A tryptophan, the only aromatic residue in the site, sits on a strand among isoleucines and leucines in our target, a DUF4258 domain-containing protein from a Syntrophomonadaceae bacterium. The binder is a nanobody. Every structure and outcome here is a prediction, with no measured affinity behind it.

Target sequence: MDIVVSQHAIKRYRKRTFSFDQSDQEVEALLANVVQKGQILSRRPGDVWELKYRDSYVVVDIDIDSDKVTVITFLGDQVYRRWAKKKEIMPRYVPRKVAR

Starting nanobody: QVQLVESGGGSVQAGGSLRLSCVASGDTFSNLDFGWFRQAPGKEREGVAALLPLIGLTYYADSVKGRFTVSLDNAKNTVYLQMNSLKPEDTALYYCAARTAPNLQLLRPEEYDYWGQGTQVTVSA

Folding the sequences together gives this model.
Amino acid sequence: MDIVVSQHAIKRYRKRTFSFDQSDQEVEALLANVVQKGQILSRRPGDVWELKYRDSYVVVDIDIDSDKVTVITFLGDQVYRRWAKKKEIMPRYVPRKVAR
Amino acid sequence: QVQLVESGGGSVQAGGSLRLSCVASGDTFSNLDFGWFRQAPGKEREGVAALLPLIGLTYYADSVKGRFTVSLDNAKNTVYLQMNSLKPEDTALYYCAARTAPNLQLLRPEEYDYWGQGTQVTVSA
């Protein structure tokens, strides 16, 4: 299957990991690796799936007819997801540690 | 633990059809992904088809697209491979395989944990 990484996913990766010193190609490789090695966690509405590899979570679209998998977005790492969950329940300031 | 038993292999002339069956026994049938693999003499084992029931995904090797169909019968704990328009190149030992951890490495043998003994398919010209 061919793996395509959207510009939106690259942007979300940088924003949610605060990793702004990596090239688009480096971020693409990291996100493509989640598709290659990741485990399918759940299906979302619209024929999209959530995948996890280590501490990285992505949402993908699988197009069987074109033999293509598109990384639509990056949901965050465990640090970001834990912070976001706490913010939803108990809104506060954004911790600086979320960046790493 | 999962056990897999294939059946339905045999000899057929080119253009013919066969249906392979794979009966799964064990305590977790509903959580399994399935794959069909084949190995011709002197060749490496290759993926033929995959079925991921939990996400509703089927996938086929290019060499069999449009000719082979994988399906599932939950009531019988059985996976089928319907093989139509058979060619001599389809001659191989066919294996059913299963796994508990879904991923997108659909046709890679190393991603499957449980294997049947295989059933022989021979297609004569």

Numbering runs sequentially along each chain, without an antibody scheme. The nanobody meets the target through two loops: CDR2 lies over target Ile40, Trp49, Ile62 and Ile64 and reaches Met1 and Asp67, while CDR3 runs along target Gln36 to Ile40. Each candidate is built on the incumbent, the best design so far. Changed residues always belong to the binder, and the residues they touch to the target.

We begin with L57A and Y59N in CDR2. Leu57 rests on target Ile62 and Ile64, and Tyr59 lies against Met1 and hydrogen-bonds to Asp67. In predicted binding, candidate versus incumbent is about a tie, so the starting design stays. Ala57 keeps only Ile64, and Asn59 has no lasting partner. The pose shifts, bringing binder Leu54 onto Trp49 and binder Ile55 onto Ile62, which may offset these and other lost contacts.

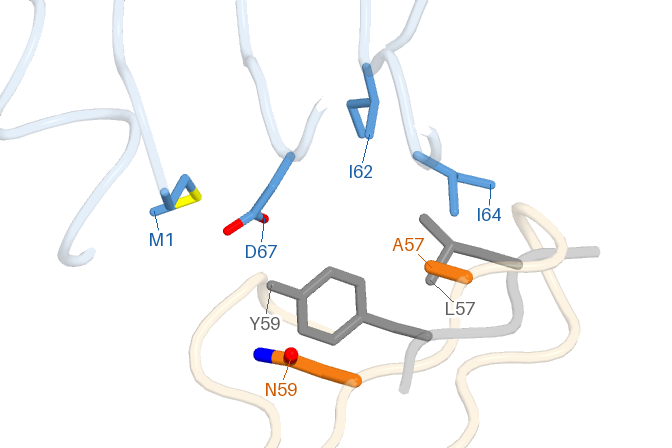
L57A and Y59N beside target Met1, Ile62, Ile64 and Asp67, with old side chains gray, new ones orange and target residues blue. Throughout, dashed lines are the polar contacts of just the one model drawn; the text counts only contacts that most of the models share.

P102L and L104Y alter CDR3. Pro102 lies against target Ile40 and shares a backbone-to-backbone hydrogen bond with it, while Leu104 sits in a hydrophobic pocket of Ile40, Leu51, Ile62 and Val69. The candidate's predicted affinity comes out far behind the incumbent's, and it is dropped. No reliable pose emerges. Losing proline's rigidity or pushing a hydroxyl-bearing ring into the pocket could each be responsible.

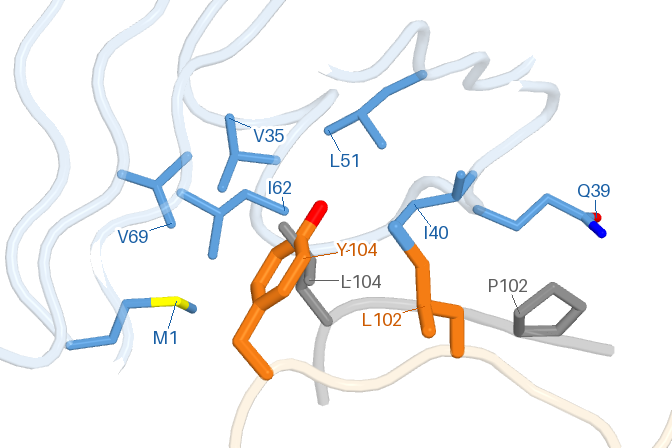
P102L and L104Y with target Ile40, Leu51, Ile62 and Val69.

Next come I55D and L104M. Ile55 covers target Ile40 and Trp49, and Leu104 fills its pocket. Given these changes, the candidate is expected to fall far short of the incumbent in binding, and we discard it. Its placement is uncertain. A carboxylate on a greasy surface is a natural suspect, since it must shed water without gaining a partner, but the methionine may contribute.

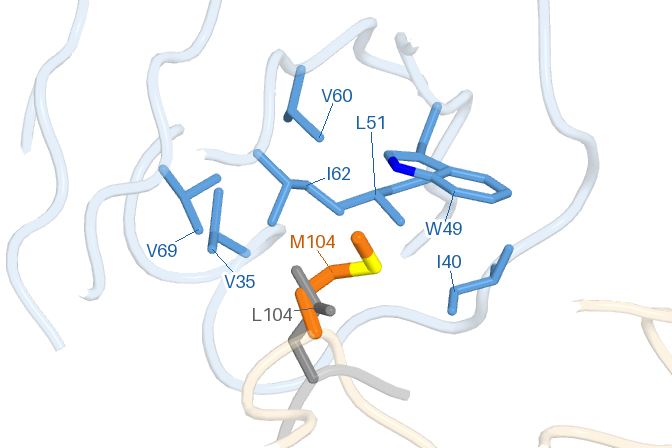
L104M among target Ile40, Leu51, Ile62 and Val69.

T58I and N103D change two marginal contacts: Thr58 grazes target Ile64, and Asn103 brushes Gly38, Gln39 and Ile40. Predicted affinity is far lower than the incumbent's, so neither is kept. The complex cannot be modelled with confidence, and such light contacts do not explain the loss. A negative charge near the target's backbone carbonyls is one possibility.

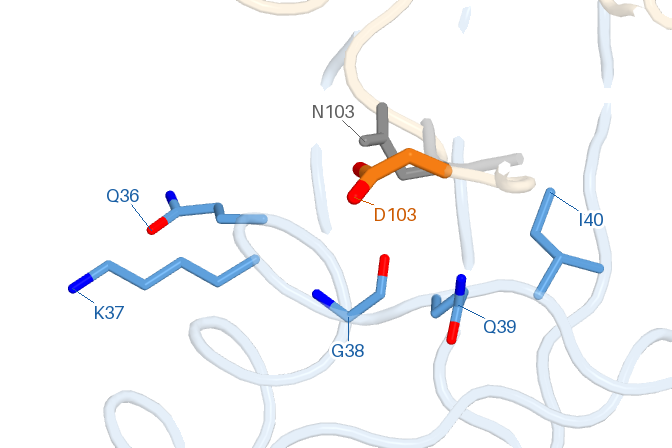
N103D, laid onto the earlier design's pose, beside target Gln36 through Ile40.

I55M replaces the isoleucine on target Ile40 and Trp49, and L106F enlarges a leucine that just reaches Met1. Introducing the pair increases predicted affinity, and this candidate becomes the incumbent. Met55 keeps both partners, Phe106 settles against Met1, and binder Tyr59 gains Ile64. A flexible methionine and a broader ring plausibly cover the hydrophobic surface more fully, though we cannot divide the credit here.

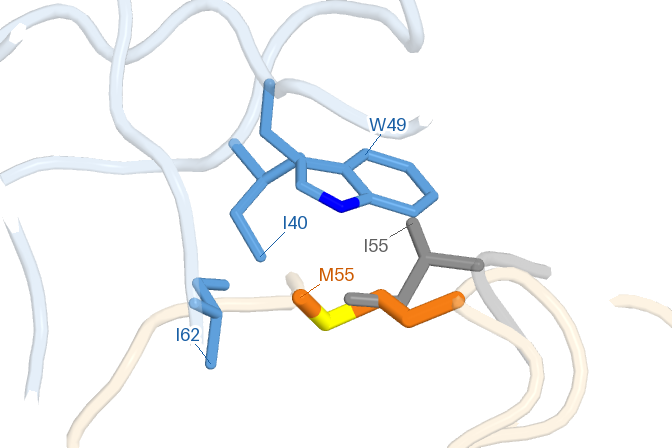
I55M with target Ile40, Trp49 and Ile62.

P53S changes a proline with no persistent target contact, and N103T changes the asparagine skimming target Gly38 to Ile40. Against the incumbent, the predicted advantage goes to the candidate, and both changes carry forward. The new residues touch no more than the old ones, but their neighbors rearrange. Binder Leu54 gains Ile40, Met55 gains Ile62, Phe106 moves from Met1 to Ile64, and Tyr59 stops packing against Met1 and Asp67. The benefit probably lies in how the loops sit.

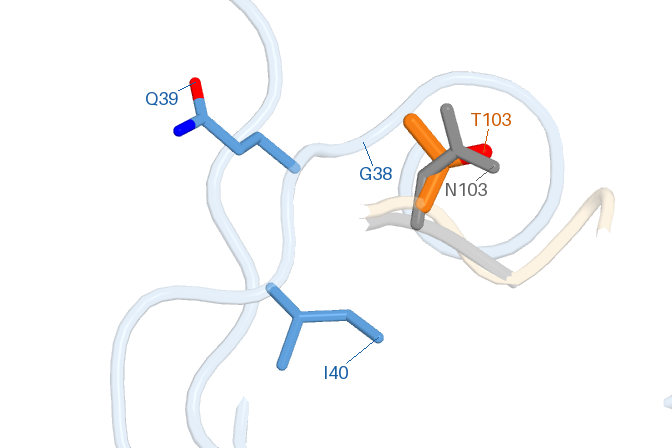
N103T beside target Gly38, Gln39 and Ile40.

P102V, on its own, replaces the proline that packs and hydrogen-bonds with target Ile40. Its predicted affinity comes out behind the incumbent's, and proline stays. Valine preserves both interactions, so the contacts offer no explanation. Proline's ring restricts the backbone, and it may hold CDR3 in a shape ready to bind.

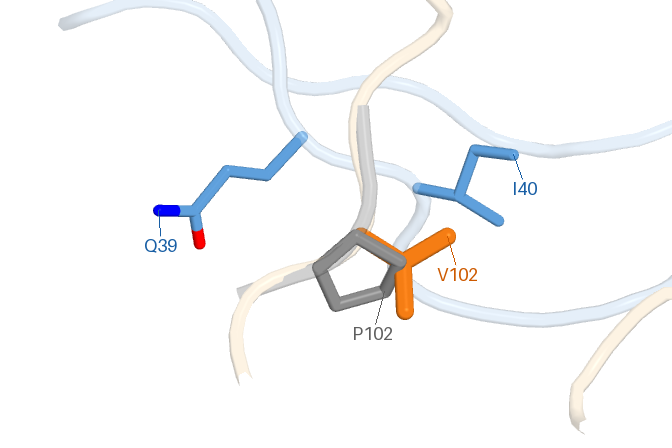
P102V with target Gln39 and Ile40.

E111F changes a CDR3 glutamate that makes no stable contact with the target. The candidate is expected to surpass the incumbent in binding, and it takes over. Phe111 only grazes target Gln36, while binder Ala101 now meets Gln39. With so little direct contact, the gain may come from better support of the loop or from removal of the charge.

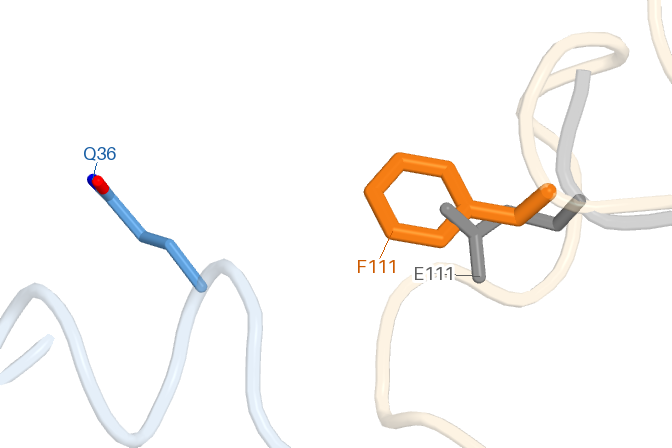
E111F near target Gln36.

L57W, T103R and L104M come together. Leu57 now touches only target Ile64, Thr103 brushes Gly38 and Ile40, and Leu104 contacts its four pocket residues plus Met1. Predicted affinity is far lower, and the incumbent stands. Trp57 spans Trp49, Ile62 and Ile64, and Arg103 hydrogen-bonds to the backbone of Lys37. Met104, however, trades Leu51 and Val69 for Val35. Poorer pocket filling may outweigh the additions, although any of the three could be costly.

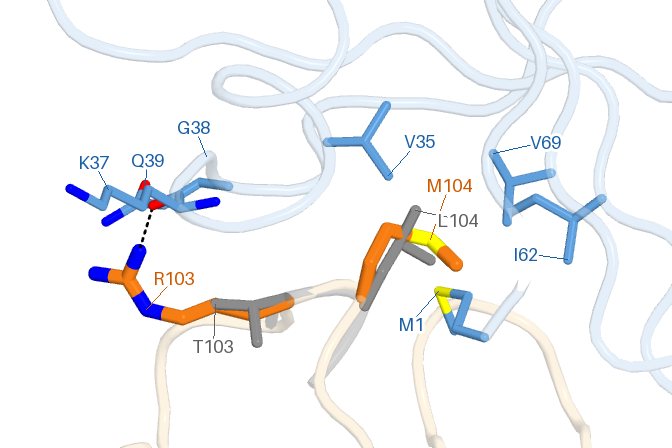
T103R and L104M with target Val35, Lys37, Gly38, Ile62 and Val69.

Y59N and F106L shrink two rings that rest on target Ile64, with Tyr59 also hydrogen-bonding to Asp67. The pair sharply decreases predicted affinity and is rejected. Asn59 scarcely reaches Ile64, and Leu106 has no consistent contact, so uncovering Ile64 is the likely cost. Recall that Y59N was part of a tie earlier, in a shifted pose: its effect may depend on context, or F106L may account for much of this loss.

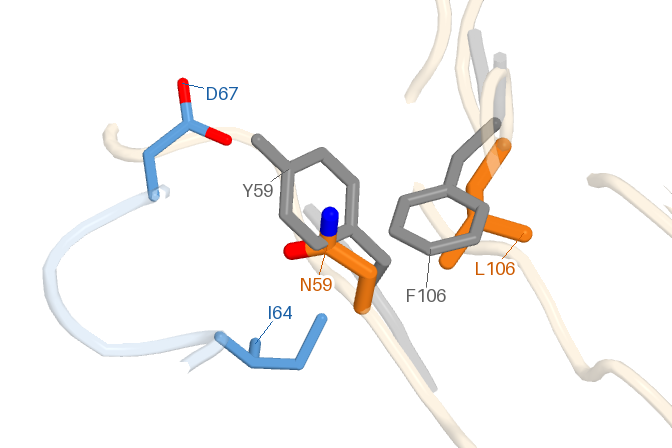
Y59N and F106L with target Ile64 and Asp67.

L52I, L54I and A101I install three isoleucines. Leu52 has no regular target partner, Leu54 lies on target Ile40, and Ala101 meets Gln39. The predicted advantage is the candidate's, making it the new incumbent. All three positions keep the same contact pattern. Isoleucine's branching near the backbone may steady the loops, and Ile101 offers Gln39 more surface than alanine does, but no single change is isolated.

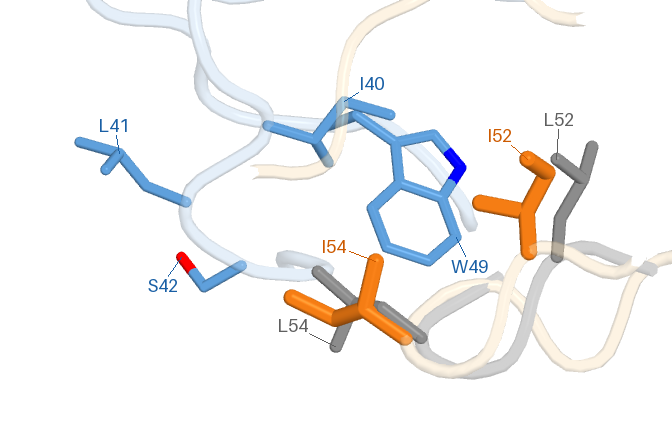
L52I and L54I near target Ile40, Leu41, Ser42 and Trp49.

I101M swaps the isoleucine on target Gln39 for an unbranched side chain. Predicted affinity comes out about even with the incumbent's, and Ile101 remains. Methionine lies against Gln39 too, suggesting that this position is relaxed about the exact shape of a sizeable nonpolar residue.

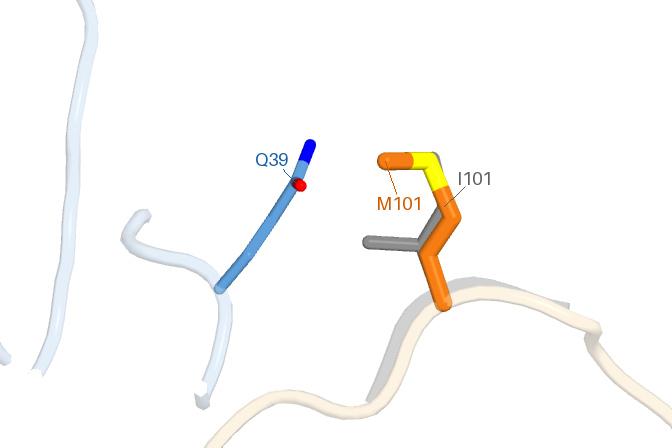
I101M against target Gln39.

L57F, I101V and L104Q change the residues on target Ile64, on Gln39 and in the pocket, respectively. This candidate is expected to bind far less well than the incumbent and is set aside. It yields no trustworthy pose. Glutamine would bring an amide among hydrocarbon side chains that cannot satisfy its hydrogen bonds, a plausible cause, though the other two changes are not cleared.

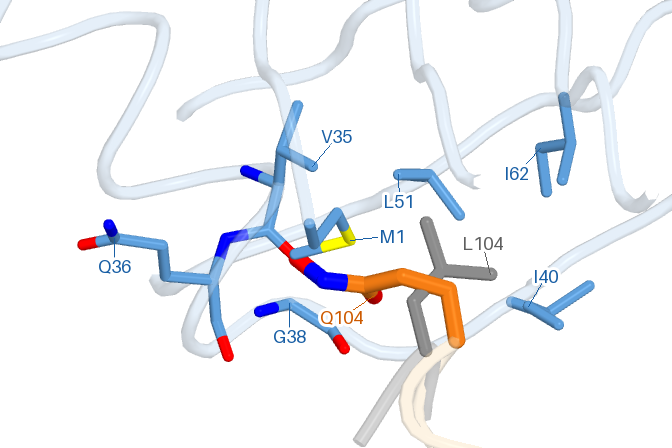
L104Q with target Val35, Ile40, Leu51 and Ile62.

Q105Y and F106Y put tyrosines side by side. Gln105 hydrogen-bonds to the backbone of target Gln36, and Phe106 lies on Ile64. Predicted affinity is lower than the incumbent's, and both are dropped. Tyr105 packs against Met1 and Gln36 but loses the hydrogen bond, while Tyr106 keeps Ile64. The extra packing may not repay the lost bond, or the hydroxyl at 106 may be unwelcome.

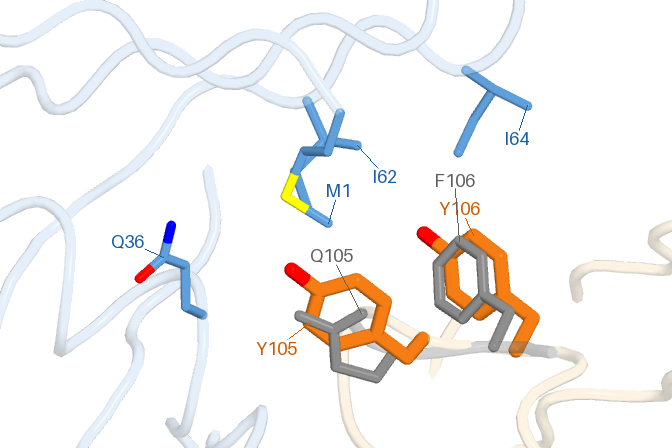
Q105Y and F106Y with target Met1, Gln36, Ile62 and Ile64.

P102R puts a long, charged side chain where proline lies along target Ile40. It greatly decreases predicted affinity, so the incumbent holds. The backbone hydrogen bond survives, and binder Tyr59 regains a bond to Asp67 that the incumbent lacks, but position 102 no longer packs on Ile40. Valine presumably gives up only proline's shape and rigidity, whereas arginine also gives up the nonpolar contact.

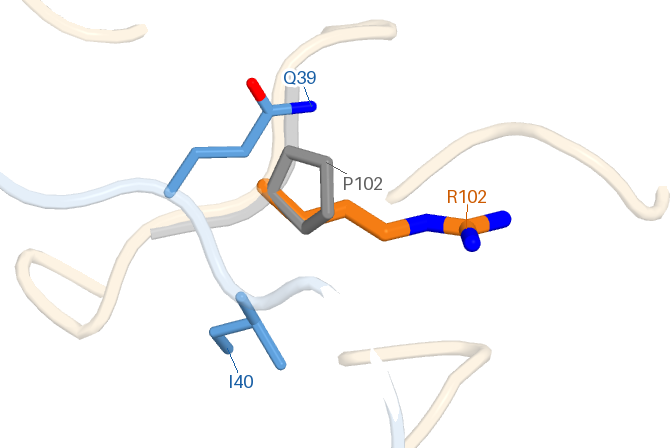
P102R with target Gln39 and Ile40.

M55E introduces a carboxylate in place of the methionine bridging target Ile40 and Trp49. In predicted binding the advantage goes to the incumbent by a wide margin, and it stays. Glu55 retains only Trp49, and the pose moves, pulling binder Ile54 off Ile40 and Phe106 off Ile64. A few new contacts elsewhere do not rescue it. As the earlier aspartate hinted, this patch seems to reject negative charge.

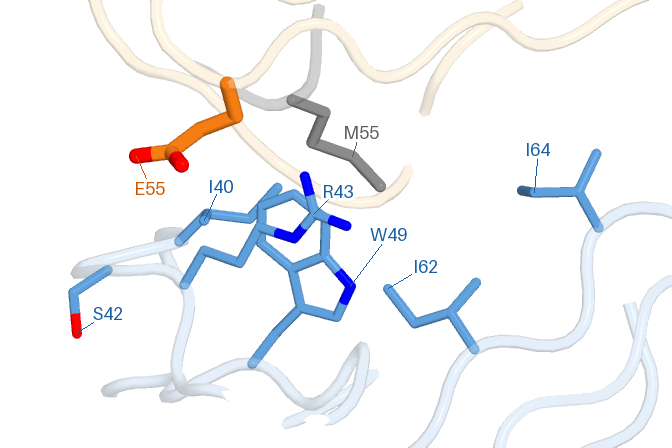
M55E with target Ile40, Arg43, Trp49 and Ile62.

M55I returns that same contact with target Ile40 and Trp49 to the starting residue. Predicted affinity comes out behind the incumbent's, so Met55 is retained. Isoleucine touches both partners, and binder Tyr59, Gln105 and Phe106 even add contacts. Methionine's reach and flexibility probably give a better fit, which suggests that it contributed to the earlier gain alongside L106F.

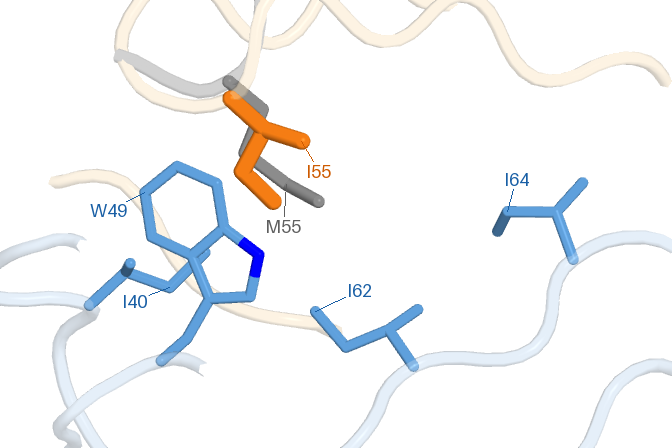
M55I with target Ile40, Trp49, Ile62 and Ile64.

P102I, T103N and L104F rewrite the CDR3 stretch where proline holds target Ile40, threonine brushes Gly38 and Ile40, and leucine occupies the pocket. The candidate is expected to fall well short of the incumbent in binding and is discarded. Phe104 keeps the pocket contacts and adds Val60, but Ile102 retains only the backbone bond, and binder Gln105 loses its bond to Gln36. The larger ring may displace the loop, though losing proline could account for much of the drop.

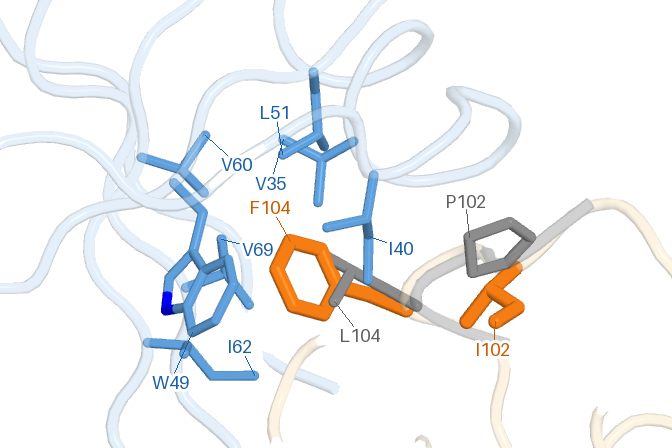
P102I and L104F with target Ile40, Leu51, Val60, Ile62 and Val69.

S53R changes a CDR2 serine that has no sustained contact with the target. Predicted affinity is similar to the incumbent's, and serine stays. Arginine finds no partner either, so it probably points into solvent, where its size and charge matter little.

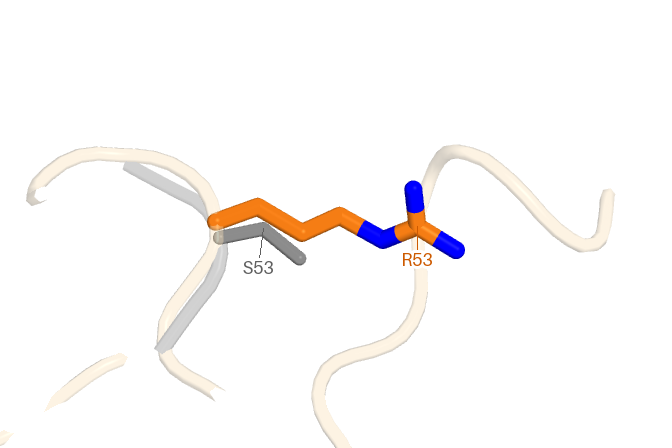
S53R, with no target residue close enough to be drawn.

The best design overall is therefore the incumbent carrying L52I, P53S, L54I, I55M, A101I, N103T, L106F and E111F. It is predicted to bind far better than the starting nanobody, and its interface is modelled with confidence.

Final nanobody: QVQLVESGGGSVQAGGSLRLSCVASGDTFSNLDFGWFRQAPGKEREGVAALISIMGLTYYADSVKGRFTVSLDNAKNTVYLQMNSLKPEDTALYYCAARTIPTLQFLRPEFYDYWGQGTQVTVSA

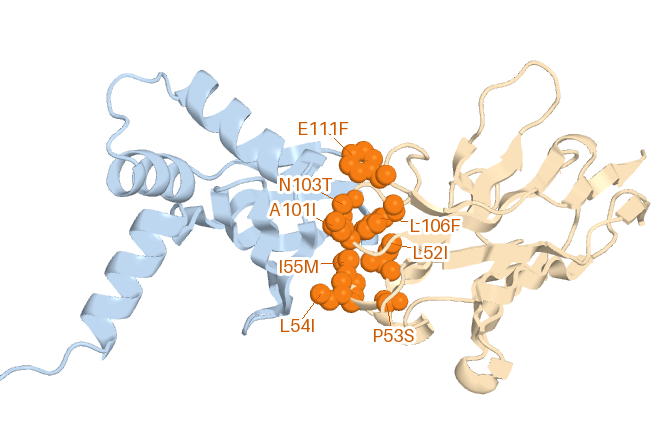
The whole final complex, with the target pale blue, the binder pale orange and side chains that differ from the start as orange spheres.

For this target, the predictions favor close nonpolar packing around its Ile40, supported by hydrogen bonds to its backbone. In CDR3, they favor proline at 102 along Ile40, leucine at 104 in the pocket of Ile40, Leu51, Ile62 and Val69, and glutamine at 105 bonding to the backbone of Gln36. Position 101 accepts isoleucine or methionine against Gln39. In CDR2, they favor methionine at 55 across Ile40 and Trp49, with an aliphatic neighbor at 54. Target Ile64 is covered by binder Leu57 and the rings of Tyr59 and Phe106. At the margins, phenylalanine is preferred to glutamate at 111, and 53 tolerates serine or arginine.

The predictions argue against acidic residues at 55, replacing Pro102, and shrinking both rings over target Ile64. Every candidate that replaces Leu104 also fares far worse, although each carries other changes. Added contacts alone are a poor guide, since several candidates gain them while losing predicted affinity.